User: The target is a peptidylprolyl isomerase: MRCFTWLSAMALFSATTLAGSLTGLDIKVTHQIPISKCPTKALAGDLVDVHYVGKLRDTEAKFDSSYDRGTPITFKLGSGQVIEGWDKGLVGMCIGEKRTIQIPSSMAYGARGIPGVIPENADLVFDVQLVNIK
The starting design is a 63-residue minibinder: QNNIIFEFLKALYILRKNSLISEEEYKEYYEFFKDMIKDGIEFFLAIQILLKHLKKLLKKKKQ

Structure prediction before any mutation:
Amino acid sequence: MRCFTWLSAMALFSATTLAGSLTGLDIKVTHQIPISKCPTKALAGDLVDVHYVGKLRDTEAKFDSSYDRGTPITFKLGSGQVIEGWDKGLVGMCIGEKRTIQIPSSMAYGARGIPGVIPENADLVFDVQLVNIK
Amino acid sequence: QNNIIFEFLKALYILRKNSLISEEEYKEYYEFFKDMIKDGIEFFLAIQILLKHLKKLLKKKKQ
Repeated sequence: MRCFTWLSAMALFSATTLAGSLTGLDIKVTHQIPISKCPTKALAGDLVDVHYVGKLRDTEAKFDSSYDRGTPITFKLGSGQVIEGWDKGLVGMCIGEKRTIQIPSSMAYGARGIPGVIPENADLVFDVQLVNIK
Repeated sequence: QNNIIFEFLKALYILRKNSLISEEEYKEYYEFFKDMIKDGIEFFLAIQILLKHLKKLLKKKKQ
């Protein structure tokens, strides 16, 4: 009894786990701003306005978007006002630049998640756009 | 000024008063809010996300 059940589960777990594992922060620039149009880049300590779309990495289910509210989120970059994946993943952005960042749960909401919205240990994907540096 | 904390607590109160969420759900949302305030640092994005969820629950209520 034990062997049949474990063999099936082990095979499925092995393939799924290896294929789906996110080992670290992954940053892709999806809309680049030419250097000539980027006099200032976002740095730690800057007050920034950011638009975003957030999705669960495993299911691609959207859980939130600032576009639905019509207003970007404003925060101090690098200060821990947002998840670590944002504080690390948005540094160096030009105004108008877009990135897709994949964030392991350890740099997001971890085992806690967000009740009713983000399950525990969820890896996240954010499409972000830097709207302004104040 | 942003009053996101006030909006969150108001939404949670209305949901509980009208029995649109269970007592277990209310406690879970409130404890999450308290943990975010206690940690201080990550709460703005997390509270924005949860507040959107609570507002969706409010829009589906029957009066």
How does it sit on the target?

Reply: The structures and the direction of every binding change come from computation, with no measurement to confirm them. On the binder's third helix, L45 rests against target Y52, I73 and W86, while I49 meets target F63, D64, Y109, I114 and V117. Binder K52 forms salt bridges with target D64 and D68. The second helix, including F32, lies along the target loop carrying R112, I114 and P115, and the linker between these helices makes backbone hydrogen bonds with target G80 and Q81.

User: The first round is A46G, at a third-helix alanine that touches target Y109. How is binding affected?

Reply: Positively, in the prediction. The backbone of G46 now hydrogen bonds to target Y109, probably because removing the methyl group lets the tyrosine approach. Glycine usually costs helix stability, but here the trade seems worthwhile. This becomes the working design, on which the next swap is made.

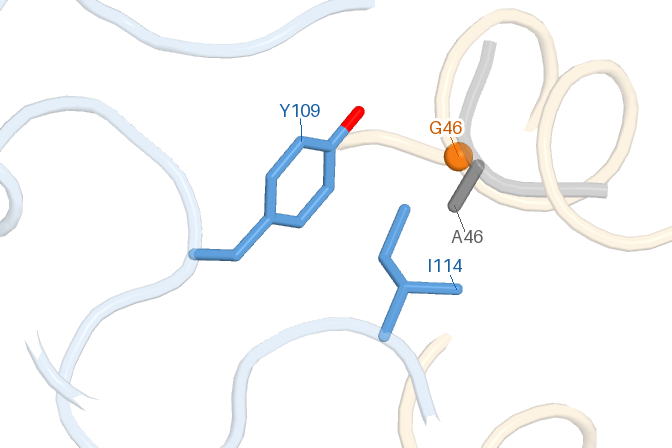
A46G beside target Y109 and I114, with the old side chain gray, the new one orange and target residues blue. These views use one predicted model apiece and draw its polar contacts as dashes; the text follows the consensus of the predictions, so the two can differ.

User: Binder L45 sits among target Y52, I73, V82 and W86. Would L45E outcompete the working design?

Reply: No, it is predicted to lose, so leucine stays. Glutamate contacts target V82, I83 and Y109, hydrogen bonding to the I83 backbone and to Y109, but gives up Y52, I73 and W86. Those bonds probably cannot repay the cost of burying a charge in a greasy pocket.

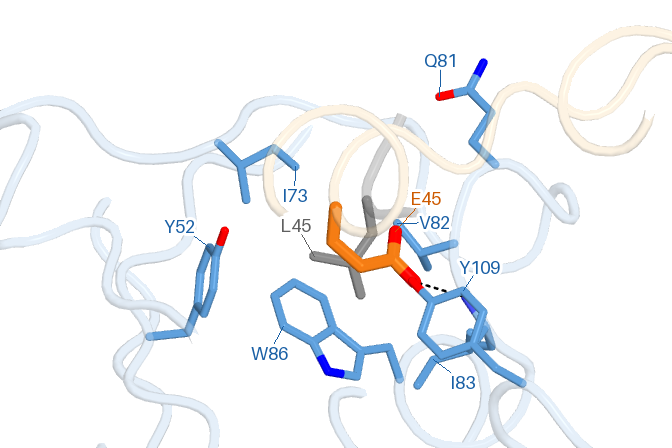
L45E among target Y52, I73, V82, I83, W86 and Y109.

User: On the second helix, binder F32 lies against target R112, I114 and P115. Does F32I make the binder stick better?

Reply: No, predicted binding is worse, and F32 is kept. The variant has no reliable modelled placement, so its contacts cannot explain the result. Perhaps a branched aliphatic side chain is a poor substitute for a flat ring against this loop.

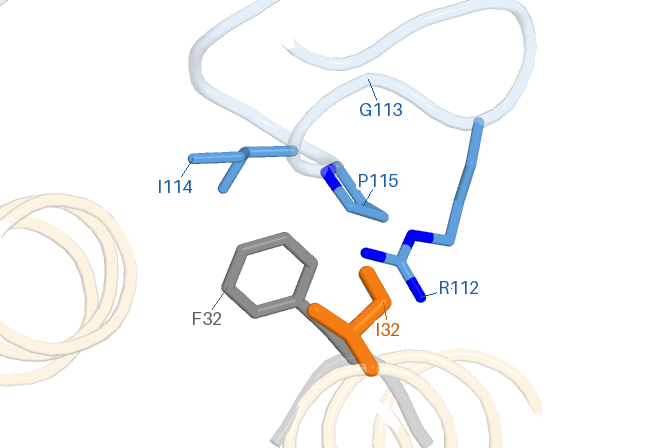
F32I with target R112, G113, I114 and P115.

User: F32H puts a different ring where the phenylalanine meets that same target loop. Does it improve complementarity?

Reply: No, computed binding worsens, and the swap is dropped. Again the placement is too uncertain to read contacts from. Histidine is smaller and more polar than phenylalanine, so a tentative reading is that a ring alone is not enough.

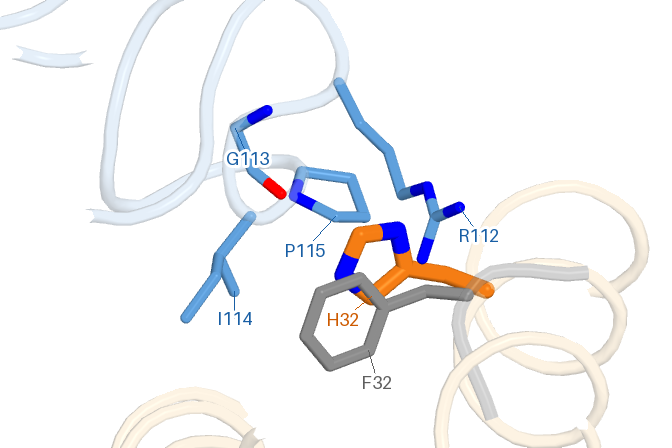
F32H with target R112, G113, I114 and P115.

User: Binder F44, early in the third helix, touches target Q81 and shares a backbone hydrogen bond with it. What does F44V do to binding?

Reply: It is predicted to help. Valine keeps both interactions with target Q81 and adds contact with I73. Its short, branched side chain seems to fit beside that isoleucine in a way the ring does not. V44 joins G46 in the working design.

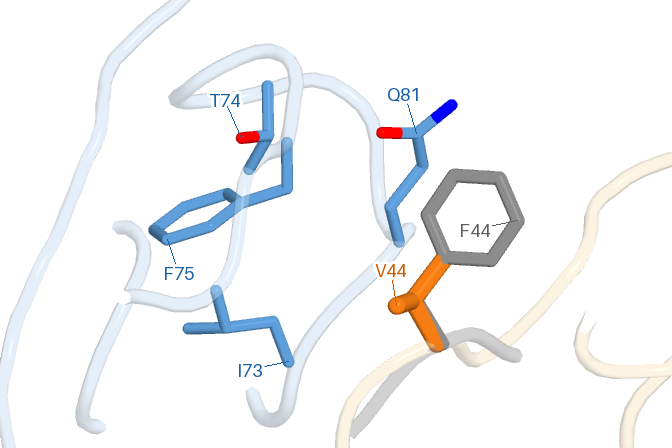
F44V near target I73, T74, F75 and Q81.

User: Binder I49 nestles among target F63, D64, Y109, I114 and V117. Would I49F beat the working design for the target?

Reply: No, it is expected to lose by a wide margin, and I49 remains. The ring reaches target Y52 and F126 while leaving V117. It may be too bulky for this space, so touching new neighbors need not mean fitting well.

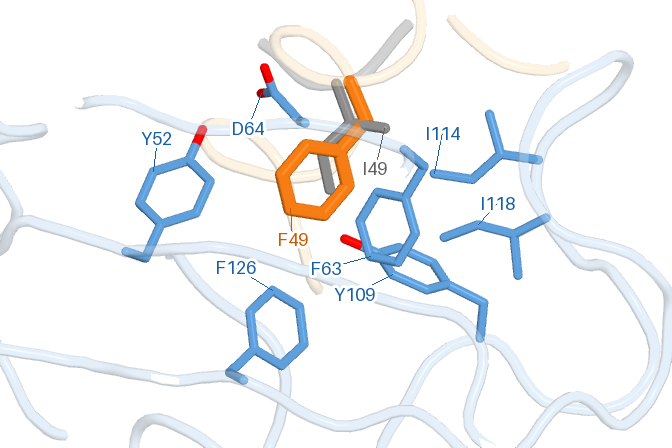
I49F among target Y52, F63, D64, Y109, I114 and F126.

User: Binder L45 currently contacts target Y52, I73, V82, I83 and W86. Does L45V give a tighter hold?

Reply: No, the predicted hold is far weaker, so L45 stays. Valine only grazes the pocket. Elsewhere, binder V44 loses its backbone bond to target Q81, binder I49 leaves target Y109, and binder K52 no longer rests against target D64. Leucine's reach apparently helps seat the whole helix.

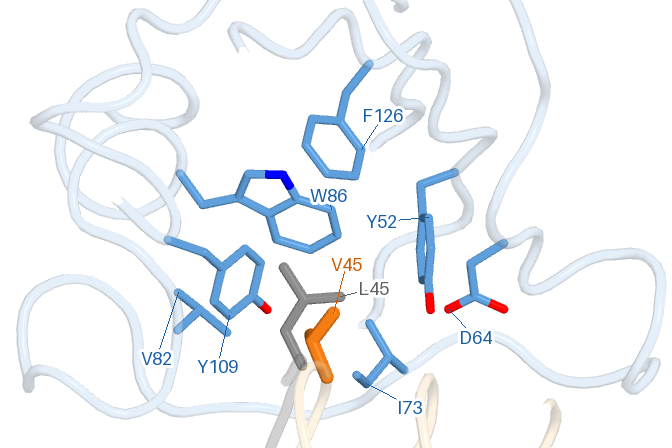
L45V with target Y52, D64, I73, V82, W86 and Y109.

User: L45G removes the leucine side chain from that same target pocket altogether. Does the interface fit better?

Reply: No, modelled binding falls sharply, and the working design is unchanged. Glycine scarcely brushes target Y52, D64 and Y109, and the same interactions along the helix disappear as with valine. Together, the swaps here suggest that the pocket needs a side chain both nonpolar and long enough to fill it.

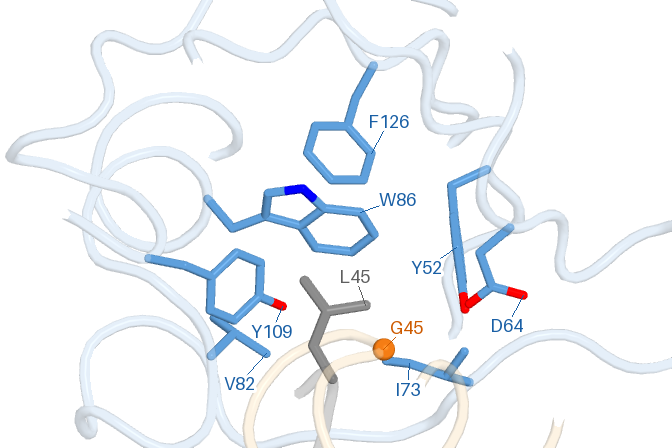
L45G with target Y52, D64, I73, V82, W86 and Y109.

User: How is binding affected by F32M, replacing the binder ring that covers target R112, I114 and P115?

Reply: Negatively, by the prediction, so F32 is retained. Methionine touches the same residues, while binder M36 gains target I114 and binder I49 gains target I118. The contacts do not explain the loss, though a flexible chain may cover the loop less snugly than a rigid ring.

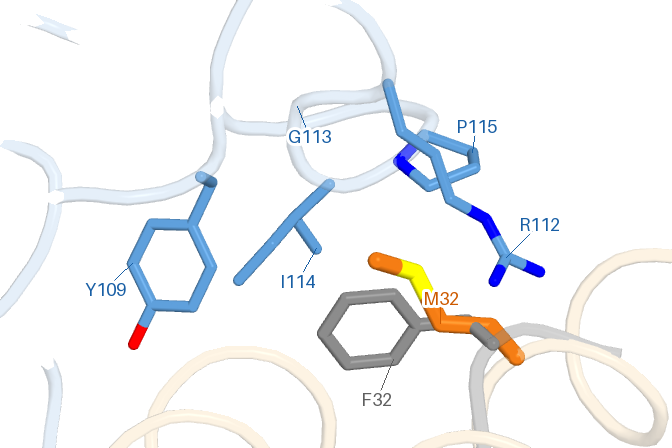
F32M beside target Y109, R112, I114 and P115.

User: With proline replacing that same ring against the target loop, would F32P outcompete the working design?

Reply: No, it is predicted to lose heavily and is set aside. Proline keeps target R112 and P115 but misses I114, and binder K52 loses its salt bridge to target D68. Lacking a backbone amide hydrogen, proline probably distorts the second helix as well as covering less surface.

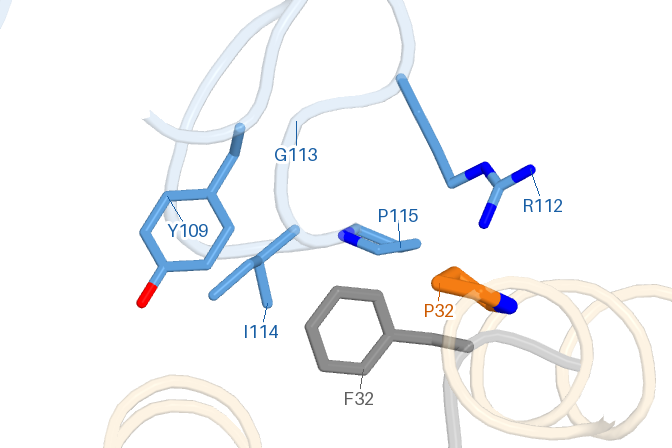
F32P beside target Y109, R112, I114 and P115.

User: In the binder's linker, I41 now only skims target S79, G80 and Q81. Does I41A make it stick better?

Reply: No, predicted binding stays roughly where it is. Alanine makes no lasting contact with the target, and the isoleucine presumably has little to lose. The working design keeps I41.

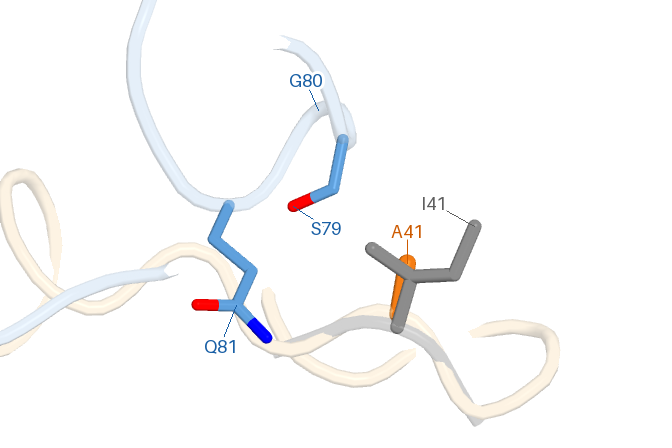
I41A near target S79, G80 and Q81.

User: Binder F43, also in the linker, lightly brushes target G80 and Q81. Does F43S improve complementarity?

Reply: Yes, computed binding improves, and S43 is carried forward. Serine touches those residues just as faintly, but binder F32 gains contact with target Y109. The benefit may be indirect, with a polar residue in the linker letting the helices settle differently.

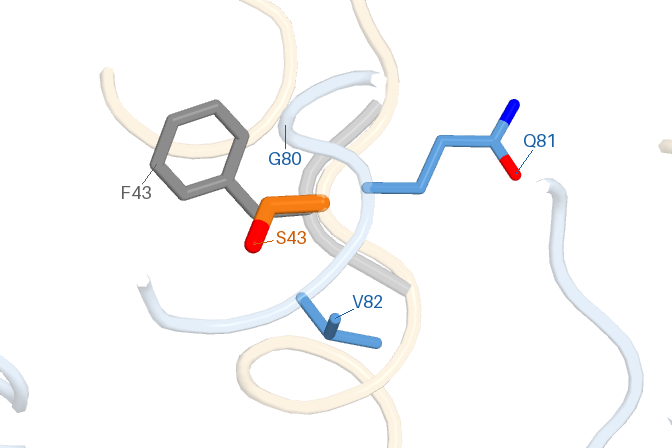
F43S near target G80, Q81 and V82.

User: Binder E31, on the second helix, has no persistent contact with the target. How does E31D affect binding?

Reply: Hardly at all in the prediction, so E31 stays. Aspartate also remains clear of the target. Shortening a side chain outside the interface while keeping its charge probably changes little that the target encounters.

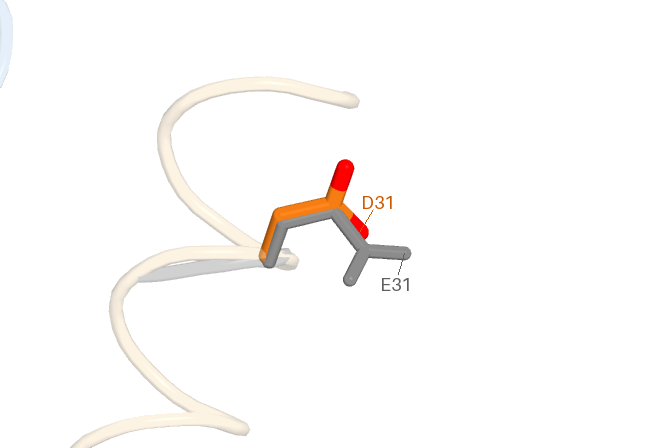
E31D, with no target residue close enough to be drawn.

User: On the same helix, binder E28 leans on target P115. Would E28A win against the working design?

Reply: Plausibly not, as they are predicted to be evenly matched. Alanine still touches target P115, suggesting that this contact needs neither glutamate's charge nor its length. E28 is kept.

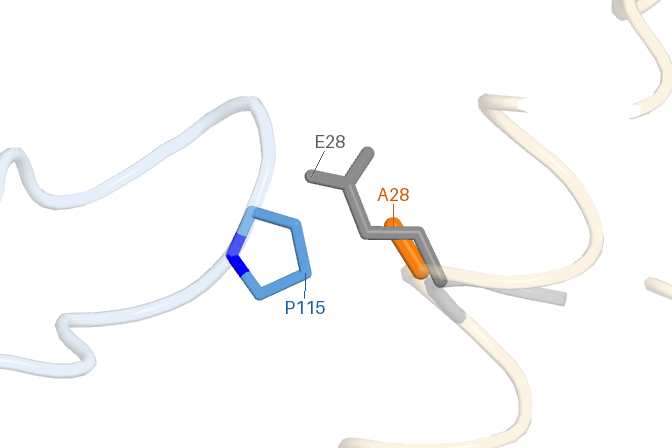
E28A beside target P115.

User: Binder S43 makes only glancing contact with target G80 and Q81. Does S43Q strengthen the grip?

Reply: Yes, predicted binding improves, and Q43 enters the working design. Glutamine still only grazes those residues, while Q1, at the binder's amino terminus, gains contact with target T74. The local contacts offer no clear explanation, though a small shift in how the binder sits could contribute.

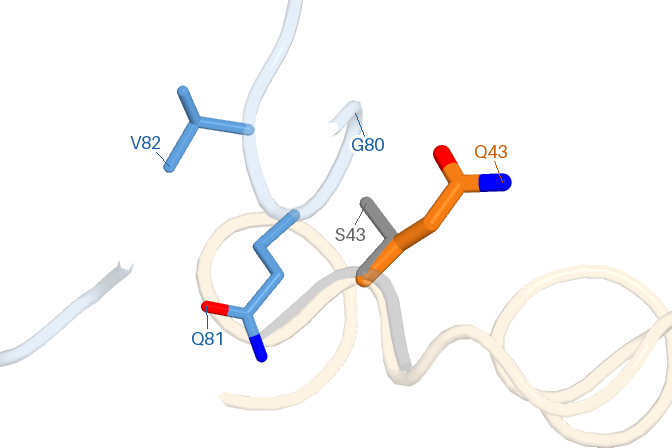
S43Q near target G80, Q81 and V82.

User: Binder I49 still meets target F63, D64, Y109, I114 and V117. Does I49M make a better match?

Reply: No, modelled binding worsens, so isoleucine stays. Methionine reaches target F126 but leaves Y109 and V117. Binder L50 gains target P115, while binder Q1 and K52 lose their packing against target T74 and D64, respectively. As with phenylalanine, a longer side chain seems to suit this site less than compact, branched isoleucine.

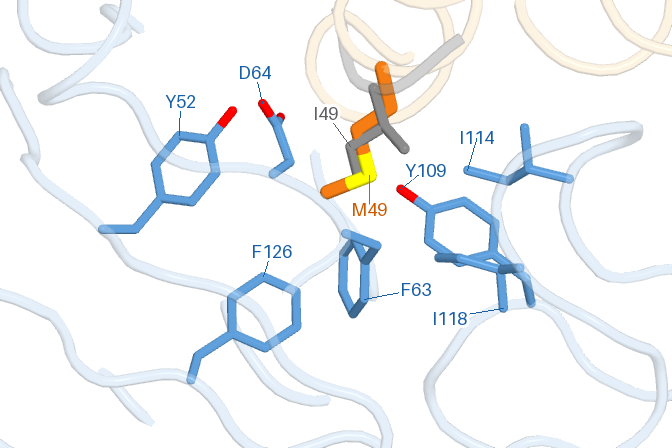
I49M among target F63, D64, Y109, I114 and F126.

User: Binder F32 now touches target Y109, R112, I114 and P115. What is the effect of F32E on binding?

Reply: The predicted effect is negative, and F32 remains. Glutamate forms a salt bridge with target R112 and keeps P115, but loses Y109 and I114. Binder M36 and I49 pick up target I114 and I118, respectively. A charge pair near the surface probably cannot replace the ring's broad nonpolar contact.

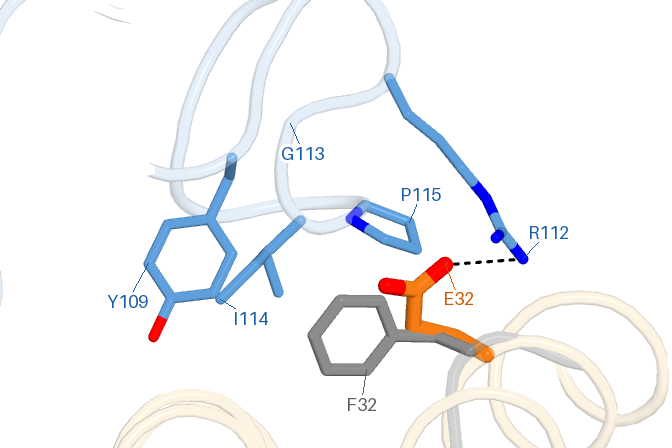
F32E beside target Y109, R112, I114 and P115.

User: Binder K52, on the third helix, now simply rests against target D64. Would K52V outcompete the working design?

Reply: Probably not, since their computed binding is about equal, and K52 stays. Valine only skims target F63, D64 and R69. The lysine's starting salt bridges are already absent from the working design, which may be why losing the charge matters little.

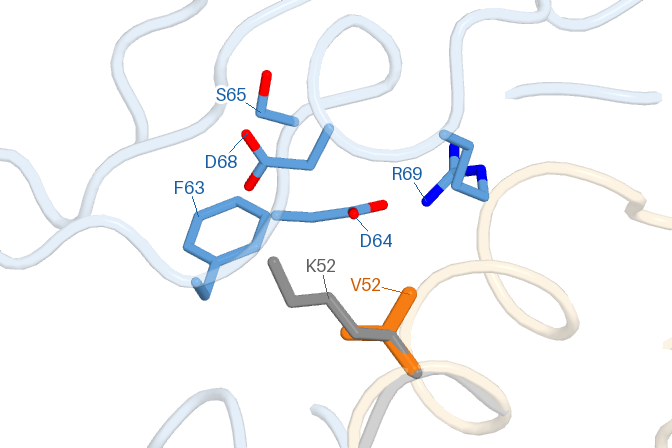
K52V near target F63, D64, D68 and R69.

User: Binder V44 touches target I73 and Q81, with a backbone hydrogen bond to the latter. Does V44M make the binder hold on better?

Reply: No, it is predicted to bind worse, so V44 is kept. Methionine preserves the interactions with target Q81 but loses I73. Binder Q43 gains packing against target Q81 and V82, while binder Q1 leaves target T74. Of the residues tried at position 44, only valine engages target I73, which may explain its advantage.

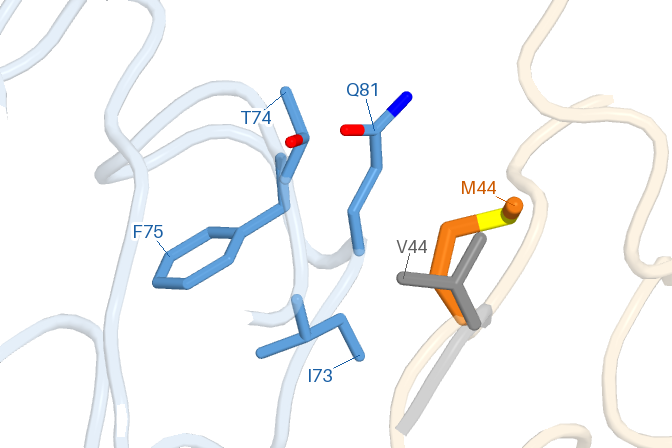
V44M near target I73, T74, F75 and Q81.

User: Which design comes out best overall?

Reply: The one carrying A46G, F44V and F43Q, the last reached by way of serine. It is predicted to bind far better than the starting design, and its interface is modelled with confidence.

Its sequence is: QNNIIFEFLKALYILRKNSLISEEEYKEYYEFFKDMIKDGIEQVLGIQILLKHLKKLLKKKKQ

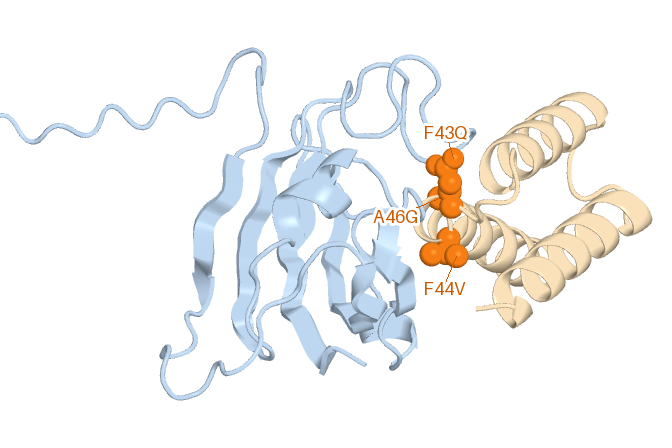
The whole final complex, with the target pale blue, the binder pale orange and side chains that differ from the start as orange spheres.

User: What does this target want from a binder?

Reply: The predictions favor an interface carried by well-fitted nonpolar side chains at binder positions 45, 49 and 32. Leucine at 45 fills the pocket of target Y52, I73, V82, I83 and W86. Isoleucine at 49 fits among target F63, Y109, I114 and V117, and phenylalanine at 32 covers the target's R112 to P115 loop.

Around these, they favor glycine at binder position 46 for a backbone bond to target Y109, compact valine at 44 beside target I73, and a polar residue at 43, with glutamine the best tried. The single swaps at binder positions 28, 31, 41 and 52 make little predicted difference.

They argue against shrinking or charging binder position 45, putting longer side chains at 44 or 49, and replacing the phenylalanine at 32, especially with proline. At 45 and 32, new hydrogen bonds or a salt bridge do not appear to make up for lost nonpolar packing.